# Designing a nanobody against an ankyrin repeat protein

The surface this nanobody covers is a stretch of loop and an adjoining helix on an ankyrin repeat domain-containing protein from Enterobacteriaceae. It mixes exposed hydrophobic side chains with charged groups and accessible backbone.

Target sequence: MTPANDVLSKQISELAYKGQWEPLLNVLENYPSFINAASEKGYTPLHQAAWHGAKRPVIGKLLRMGADKTLATYNKLQTPLDIALEKNR

Starting nanobody: QVQLVETGGGLVQAGGSLRLSCAASGNFASINTVGWFRQAPGKQRELVAAIILNTRIQYADSVKGRFTISRDNTKGSVYLQMNSLKPEDTAVYYCAAHQRNSDGGQDDYWGRGTQVTVSS

A model of the two together, with the target as the first chain:
């Protein structure tokens, strides 16, 4: 991974971790290949959206952009749906 | 409940191969997500390979092309074939499983681990 791609991936992971959906979606619209960028623990934007209980328009946009709902986190092997179910969301 | 026991670890020279096995007991057939993790001394445990929802296979970048995960539901087993081993693959390897329970909860199952040591 190039240094520029590493910085962008970390920025995307941090925005998703903080639940900052509008800045996140804006970045992803400009760099759509990063839709499944994962944190060190394997959380993609869709995982974080599930954890935060993001509203349907946010979830729908992520899915339309190619968010992969079958990816598992590196800590507990959880898909985004597993996280949503754990959080009752 | 499921219990997981790893075997097949050991000492091997760089460039060699090992096959890890994970024997599962209990209701293994209902578990759709299984994987292998590893932990080297002083490092955080990391995902090596997983079969997710019985369909997607996910590998750590550092092992792609060298390691292969597989599952045998008839034997209740999960395997990790490790080829072209490097000293940096030295770690305790853990078998793991993730299950959604009927009551809506979720459980993680972990084996005791098996040591893999790759000498240069």
């Amino acid at each position: 991974m190039t240094p520029a791609n590493d910085v962008l991936s970390k920025q995307i992971s941090e925005l998703a971790y903080k639940g900052q959906w509008e800045p996140l979606l804006n970045v992803l619209e400009n760099y759509p290949s990063f839709i499944n960028a994962a944190s060190e623990k394997g959380y993609t934007p869709l995982h974080q959206a599930a954890w935060h209980g993001a509203k349907r328009p946010v979830i729908g946009k992520l899915l339309r952009m190619g968010a992969d709902k079958t990816l598992a986190t590196y800590n507990k092997l959880q898909t985004p749906l597993d996280i949503a179910l754990e959080k009752n969301r | 409940q499921v219990q997981l026991v790893e075997t097949g670890g050991g000492l091997v020279q760089a460039g060699g191969s090992l096959r890890l096995s994970c024997a599962a007991s209990g209701n293994f057939a209902s578990i759709n997500t299984v994987g292998w993790f590893r932990q080297a001394p002083g490092k955080q445990r990391e995902l090596v390979a997983a079969i997710i929802l019985n369909t997607r296979i996910q590998y750590a970048d550092s092992v792609k092309g060298r390691f292969t995960i597989s599952r045998d539901n008839t034997k209740g087993s999960v395997y990790l074939q490790m080829n072209s081993l490097k000293p940096e693959d030295t770690a305790v390897y853990y078998c793991a499983a993730h299950q959604r329970n009927s009551d809506g909860g979720q459980d993680d199952y972990w084996g005791r681990g098996t040591q893999v040591t790759v000498s240069s």

All structures and binding effects here are computed, with no experimental measurements behind them. Residues are numbered sequentially along each chain, not by an antibody scheme. Each design mutates the baseline, meaning the best design so far.

## 1. Positions 35 and 100

In the binder, CDR1's G35 grazes the target's L77, while CDR3's R100 forms a salt bridge with D82 and packs against L85. Is it true that G to W at position 35 with R to K at position 100 would impair recognition?

True, predicted recognition suffers. No reliable pose emerges. Tryptophan may be too bulky, or lysine a poor substitute for arginine, but the pair cannot be separated.

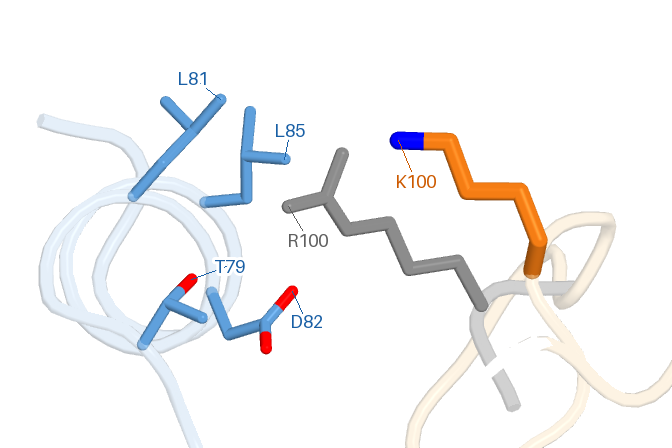
R to K at position 100, overlaid on the baseline pose near D82 and L85, with the old side chain gray, the new one orange and target residues blue. Only one of the repeated predictions is pictured each time, with dashes for its possible hydrogen bonds; the text goes by what most predictions agree on, which may be fewer bonds.

## 2. Position 52

The binder's I52, in CDR2, rests against the target's A72. Does I to V at position 52 hurt or help binding?

It helps greatly in the prediction, and this design becomes the baseline. Valine still touches A72, so the contacts do not explain the gain. Being one carbon smaller, it may fit more comfortably.

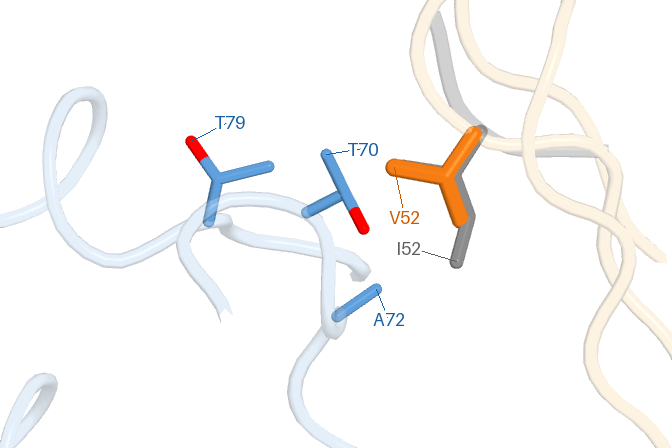
I to V at position 52, beside target T70, A72 and T79.

## 3. Position 98

In CDR3, H98 hydrogen-bonds to the backbone of the target's K76 and packs against Q78. Does the nanobody bind better with H to K at position 98?

No, predicted binding is worse. Lysine keeps the hydrogen bond but leans on L77 instead of Q78. The binder's A50 also reaches L77, while its F37 loses Y74 and its R100 loses L81. A flexible chain may support the surrounding packing less well than a ring.

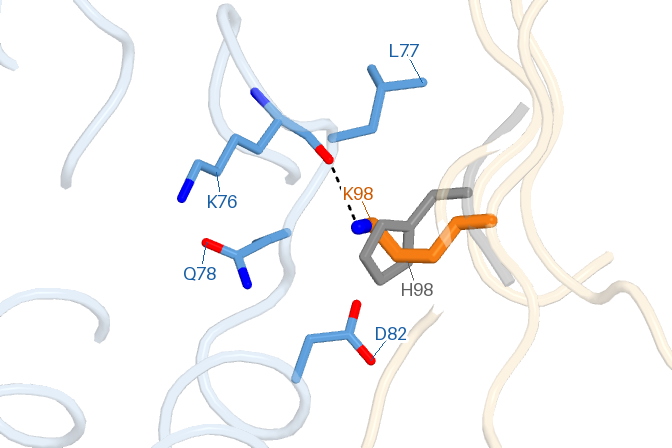
H to K at position 98, with target K76, L77 and Q78.

## 4. Positions 98 and 106

Near H98 and its contacts with the target's K76 and Q78, CDR3's Q106 hydrogen-bonds to Q78 and the D82 backbone, and packs against D82. What would you expect from H to K at position 98 with Q to N at position 106?

Expect weaker binding. Lysine behaves as before, and the shorter asparagine makes only a hydrogen bond to D82. The binder's L53 gains T70, but F37 loses Y74, and R100 loses L81 and L85. Since the lysine mutation is unfavorable alone, asparagine's share is unclear.

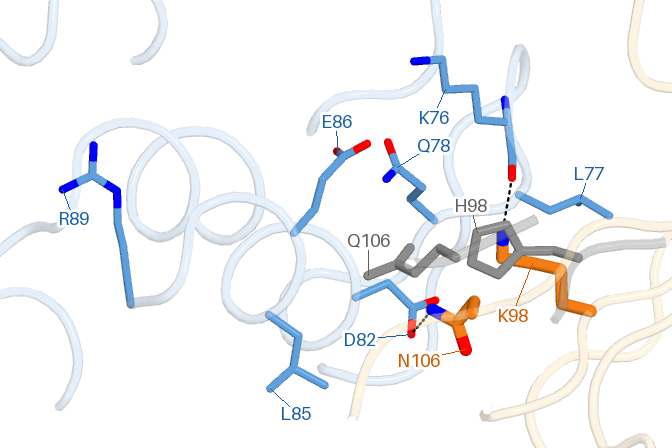
H to K at position 98 and Q to N at position 106, near target K76, Q78 and D82.

## 5. Position 98

The baseline's H98 still engages the target's K76 backbone and Q78. What does H to G at position 98 do to binding?

It severely impairs predicted binding, leaving no dependable pose. Removing the ring probably opens a gap and loosens CDR3.

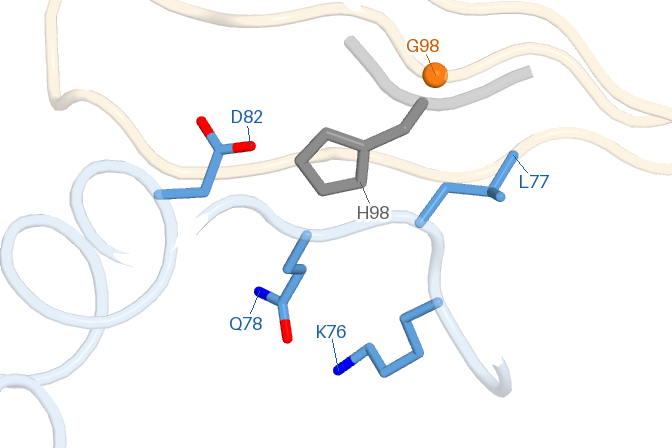
H to G at position 98, overlaid on the baseline pose near target K76, L77 and Q78.

## 6. Position 105

CDR3's G105 only brushes the target's R89. Is it true that G to Y at position 105 would impair recognition?

True, and the predicted loss is large. Tyrosine packs against R89 and the binder's H98 gains L77, so added contact is no guarantee of improvement. A bulky ring may disturb the loop's shape.

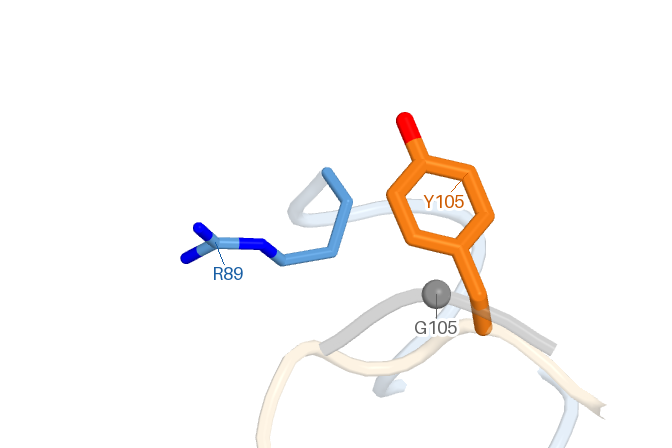
G to Y at position 105, beside target R89.

## 7. Positions 33 and 56

CDR1's T33 touches the target's L77, while CDR2's R56 forms a salt bridge with D68 and lies against T70 and L71. Does T to H at position 33 with R to I at position 56 hurt or help?

It hurts predicted binding badly. Histidine keeps L77 and adds a hydrogen bond to D82, but isoleucine retains only T70. The binder's A50 and H98 gain L77, while F37, V52 and L53 lose Y74, A72 and T79, respectively. The missing salt bridge is a plausible cause, though neither mutation is isolated.

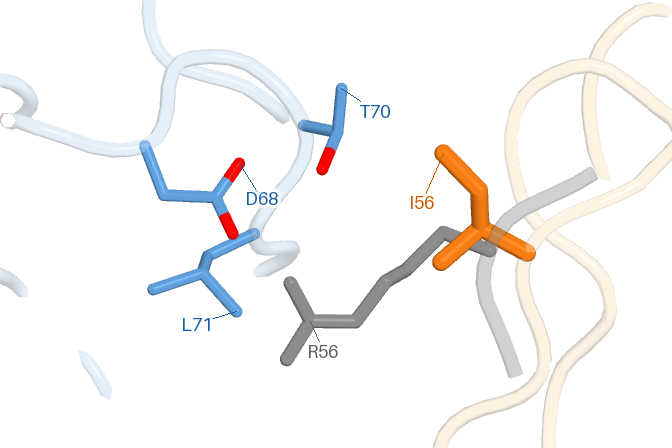
R to I at position 56, with target D68, T70 and L71.

## 8. Positions 106 and 108

The binder's Q106 hydrogen-bonds to the target's Q78 and D82, while D108, also in CDR3, hardly reaches K76. Is binding better with Q to K at position 106 and D to Y at position 108?

No, it is predicted to be worse. Lysine packs against D82 and forms a salt bridge with it, tyrosine meets K76, and the binder's H98 gains L77. These additions may not repay the loss of glutamine's hydrogen bonds.

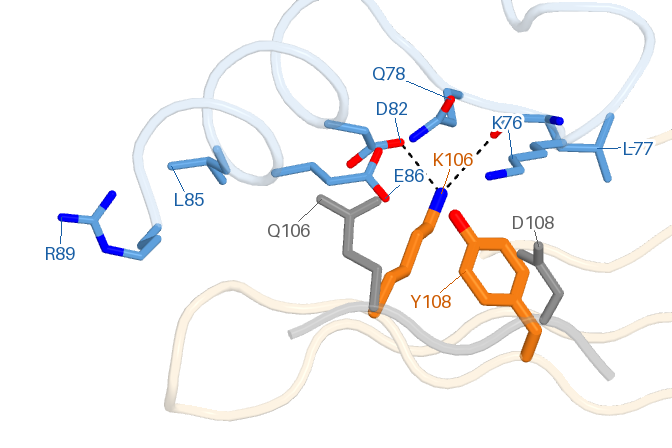
Q to K at position 106 and D to Y at position 108, near target K76, Q78 and D82.

## 9. Position 58

CDR2's Q58 packs against the target's A72 and hydrogen-bonds to its backbone. What would you expect from Q to K at position 58?

Expect much weaker binding, with no convincing pose. Glutamine's amide can both donate and accept hydrogen bonds, whereas lysine only donates and brings a charge that may be hard to bury.

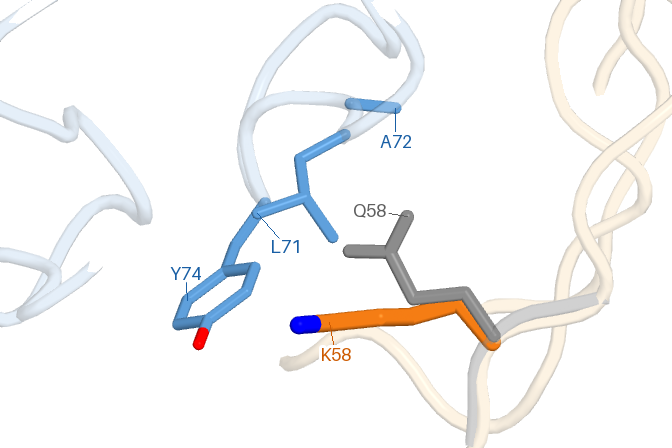
Q to K at position 58, overlaid on the baseline pose near target L71, A72 and Y74.

## 10. Position 52

The baseline's V52 sits against the target's A72. What does V to Q at position 52 do to binding?

It sharply impairs predicted binding, and the pose becomes uncertain. A longer, polar side chain probably suits this small hydrophobic contact poorly.

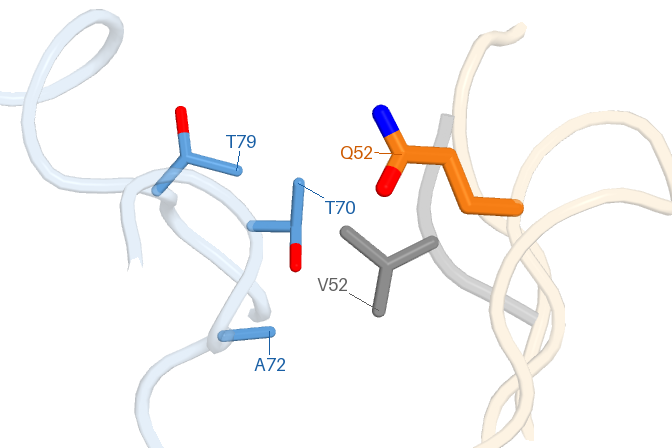
V to Q at position 52, overlaid on the baseline pose near target T70, A72 and T79.

## 11. Positions 105 and 108

The binder's G105 and D108 make only glancing contact with the target's R89 and K76, respectively. Is it true that G to S at position 105 with D to L at position 108 would impair recognition?

Not true; predicted recognition improves greatly, and both mutations enter the baseline. Serine has no lasting target contact, while leucine packs against K76, plausibly along its hydrocarbon stem. The binder's H98 gives up Q78 and the K76 hydrogen bond and now rests on D82. Leucine's packing could explain the gain, but serine might also help by shaping the loop.

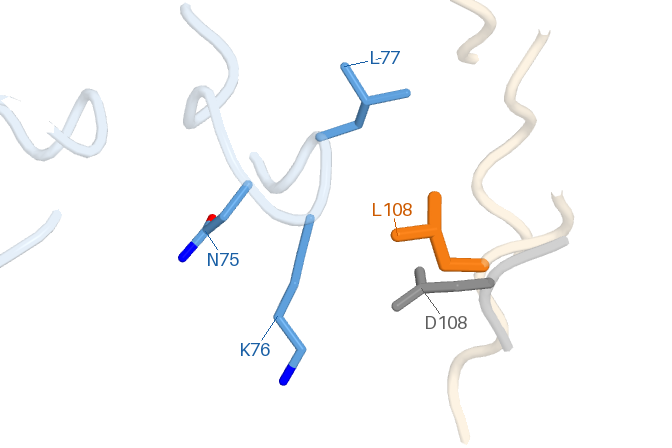
D to L at position 108, with target N75, K76 and L77.

## 12. Position 58

The binder's Q58 now packs against the target's L71 and still hydrogen-bonds to the A72 backbone. Does Q to G at position 58 hurt or help?

It hurts considerably in the prediction, and no trustworthy pose remains. Together with the lysine result, this suggests that glutamine's amide and reach both matter.

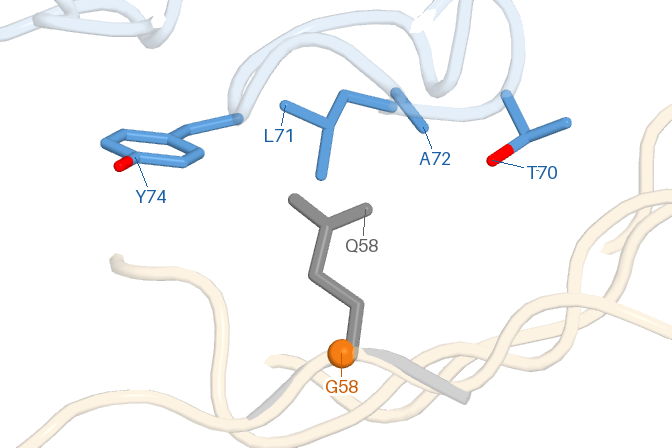
Q to G at position 58, overlaid on the baseline pose near target L71 and A72.

## 13. Position 52

The binder's V52 still contacts the target's A72. With CDR3 now altered, is binding better with V to I at position 52?

No, predicted binding is worse. Isoleucine also touches A72, so the contacts again offer no explanation, but the preference for the smaller residue holds in both backgrounds.

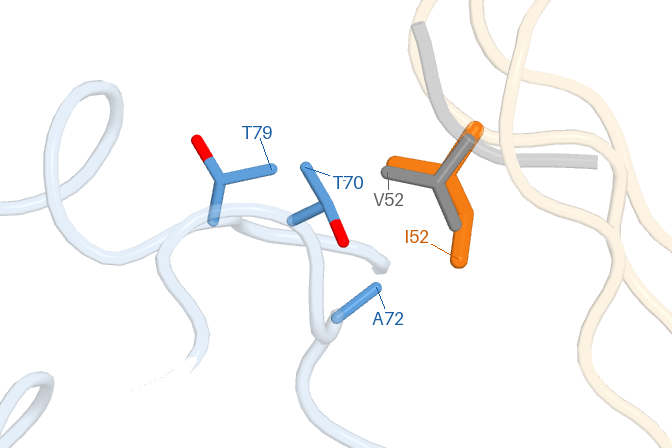
V to I at position 52, beside target T70, A72 and T79.

## 14. Positions 53 and 106

CDR2's L53 packs against the target's T79, and CDR3's Q106 hydrogen-bonds to Q78 and D82. What would you expect from L to V at position 53 with Q to R at position 106?

Expect far weaker binding. Valine scarcely reaches T70 and T79. Arginine forms a salt bridge with D82, while the binder's R100 loses both its own bridge and L85. H98 trades D82 for hydrogen bonds to the target's K76 and L77 backbone. The two arginines may compete for one aspartate, though the shortened side chain at 53 could also contribute.

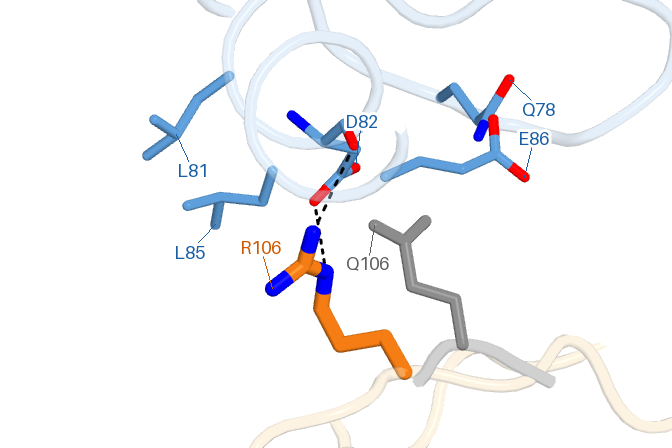
Q to R at position 106, near target Q78, D82 and L85.

## 15. Position 98

The baseline's H98 lies against the target's L77 and D82. What does H to D at position 98 do to binding?

It greatly impairs predicted binding, with no credible pose. Aspartate lacks the ring and would probably be repelled by D82.

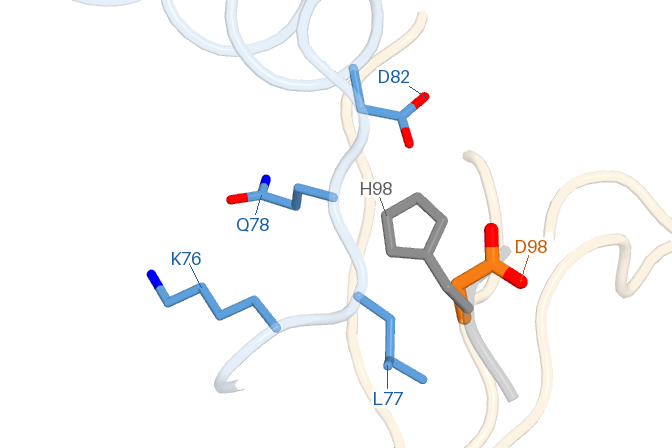
H to D at position 98, near target L77 and D82.

## 16. Positions 56 and 100

The binder's R56 and R100 form salt bridges with the target's D68 and D82, and pack against T70 and L85, respectively. Is it true that R to L at position 56 with R to V at position 100 would impair recognition?

True, predicted recognition falls steeply. Leucine keeps only T70 and valine just skims D82, although the binder's H98 regains Q78. Losing both bridges is the likely cause, with each one's share unknown.

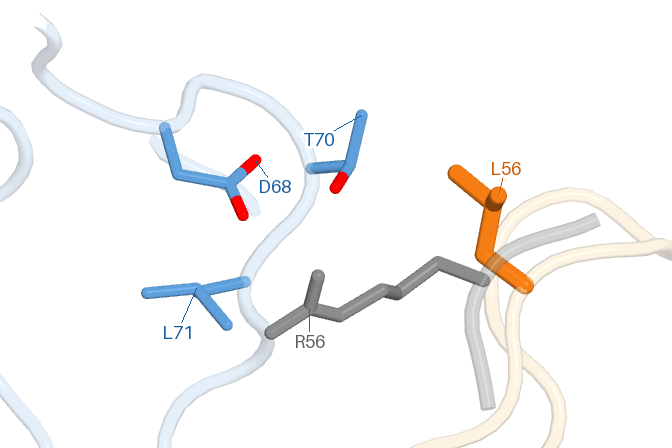
R to L at position 56, with target D68, T70 and L71.

## 17. Position 35

The binder's G35 lies at the fringe of the target's L77. Does G to R at position 35 hurt or help?

It hurts predicted binding severely, and no reliable pose is found. As with tryptophan, there may be too little room for a large side chain.

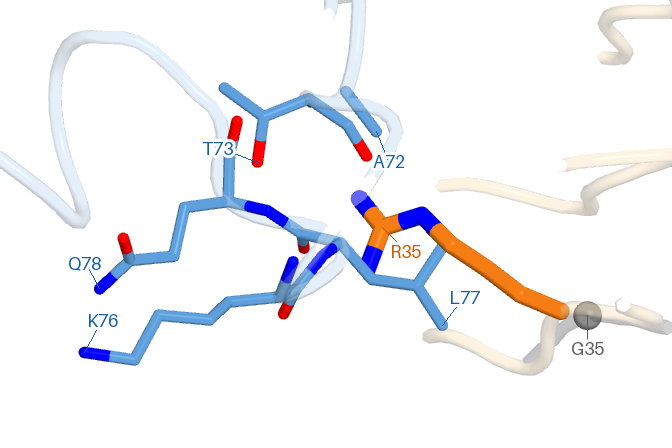
G to R at position 35, overlaid on the baseline pose near target K76, L77 and Q78.

## What this target wants from a binder

The best design is design 11, which combines I to V at position 52, G to S at position 105 and D to L at position 108. Its interface is confidently modelled, and its predicted binding is far better than the starting nanobody's.

Final sequence: QVQLVETGGGLVQAGGSLRLSCAASGNFASINTVGWFRQAPGKQRELVAAIVLNTRIQYADSVKGRFTISRDNTKGSVYLQMNSLKPEDTAVYYCAAHQRNSDGSQDLYWGRGTQVTVSS

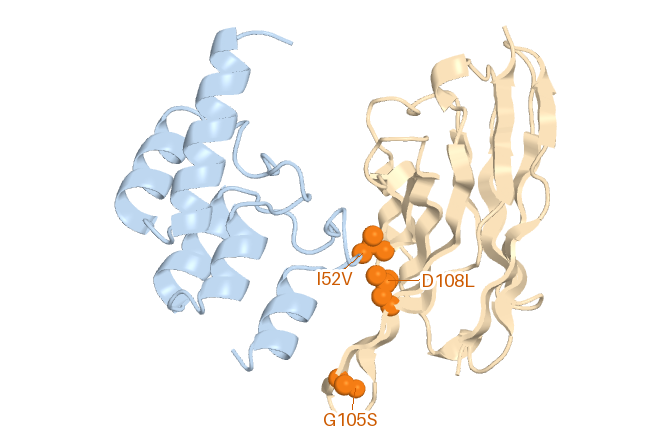
The final complex, with the target pale blue, the binder pale orange and the mutated side chains as orange spheres.

The predictions favor close-fitting packing along the target's loop. The binder's T33 and H98 meet L77, framework residues F37 and L47 cover Y74 and L77, and L53 meets T79. Position 52 does best with a small hydrophobic valine against A72. Leucine at 108, against K76, is favored in combination with serine at 105.

They also favor keeping the binder's polar anchors: arginines at 56 and 100 for the target's D68 and D82, glutamine at 58 for the A72 backbone, and glutamine at 106 for Q78 and D82. The evidence for 56, 100 and 106 comes only from paired mutations.

The predictions argue against large side chains at binder positions 35 and 105, longer ones at 52, replacing the histidine at 98, and extra positive charge near the target's D82.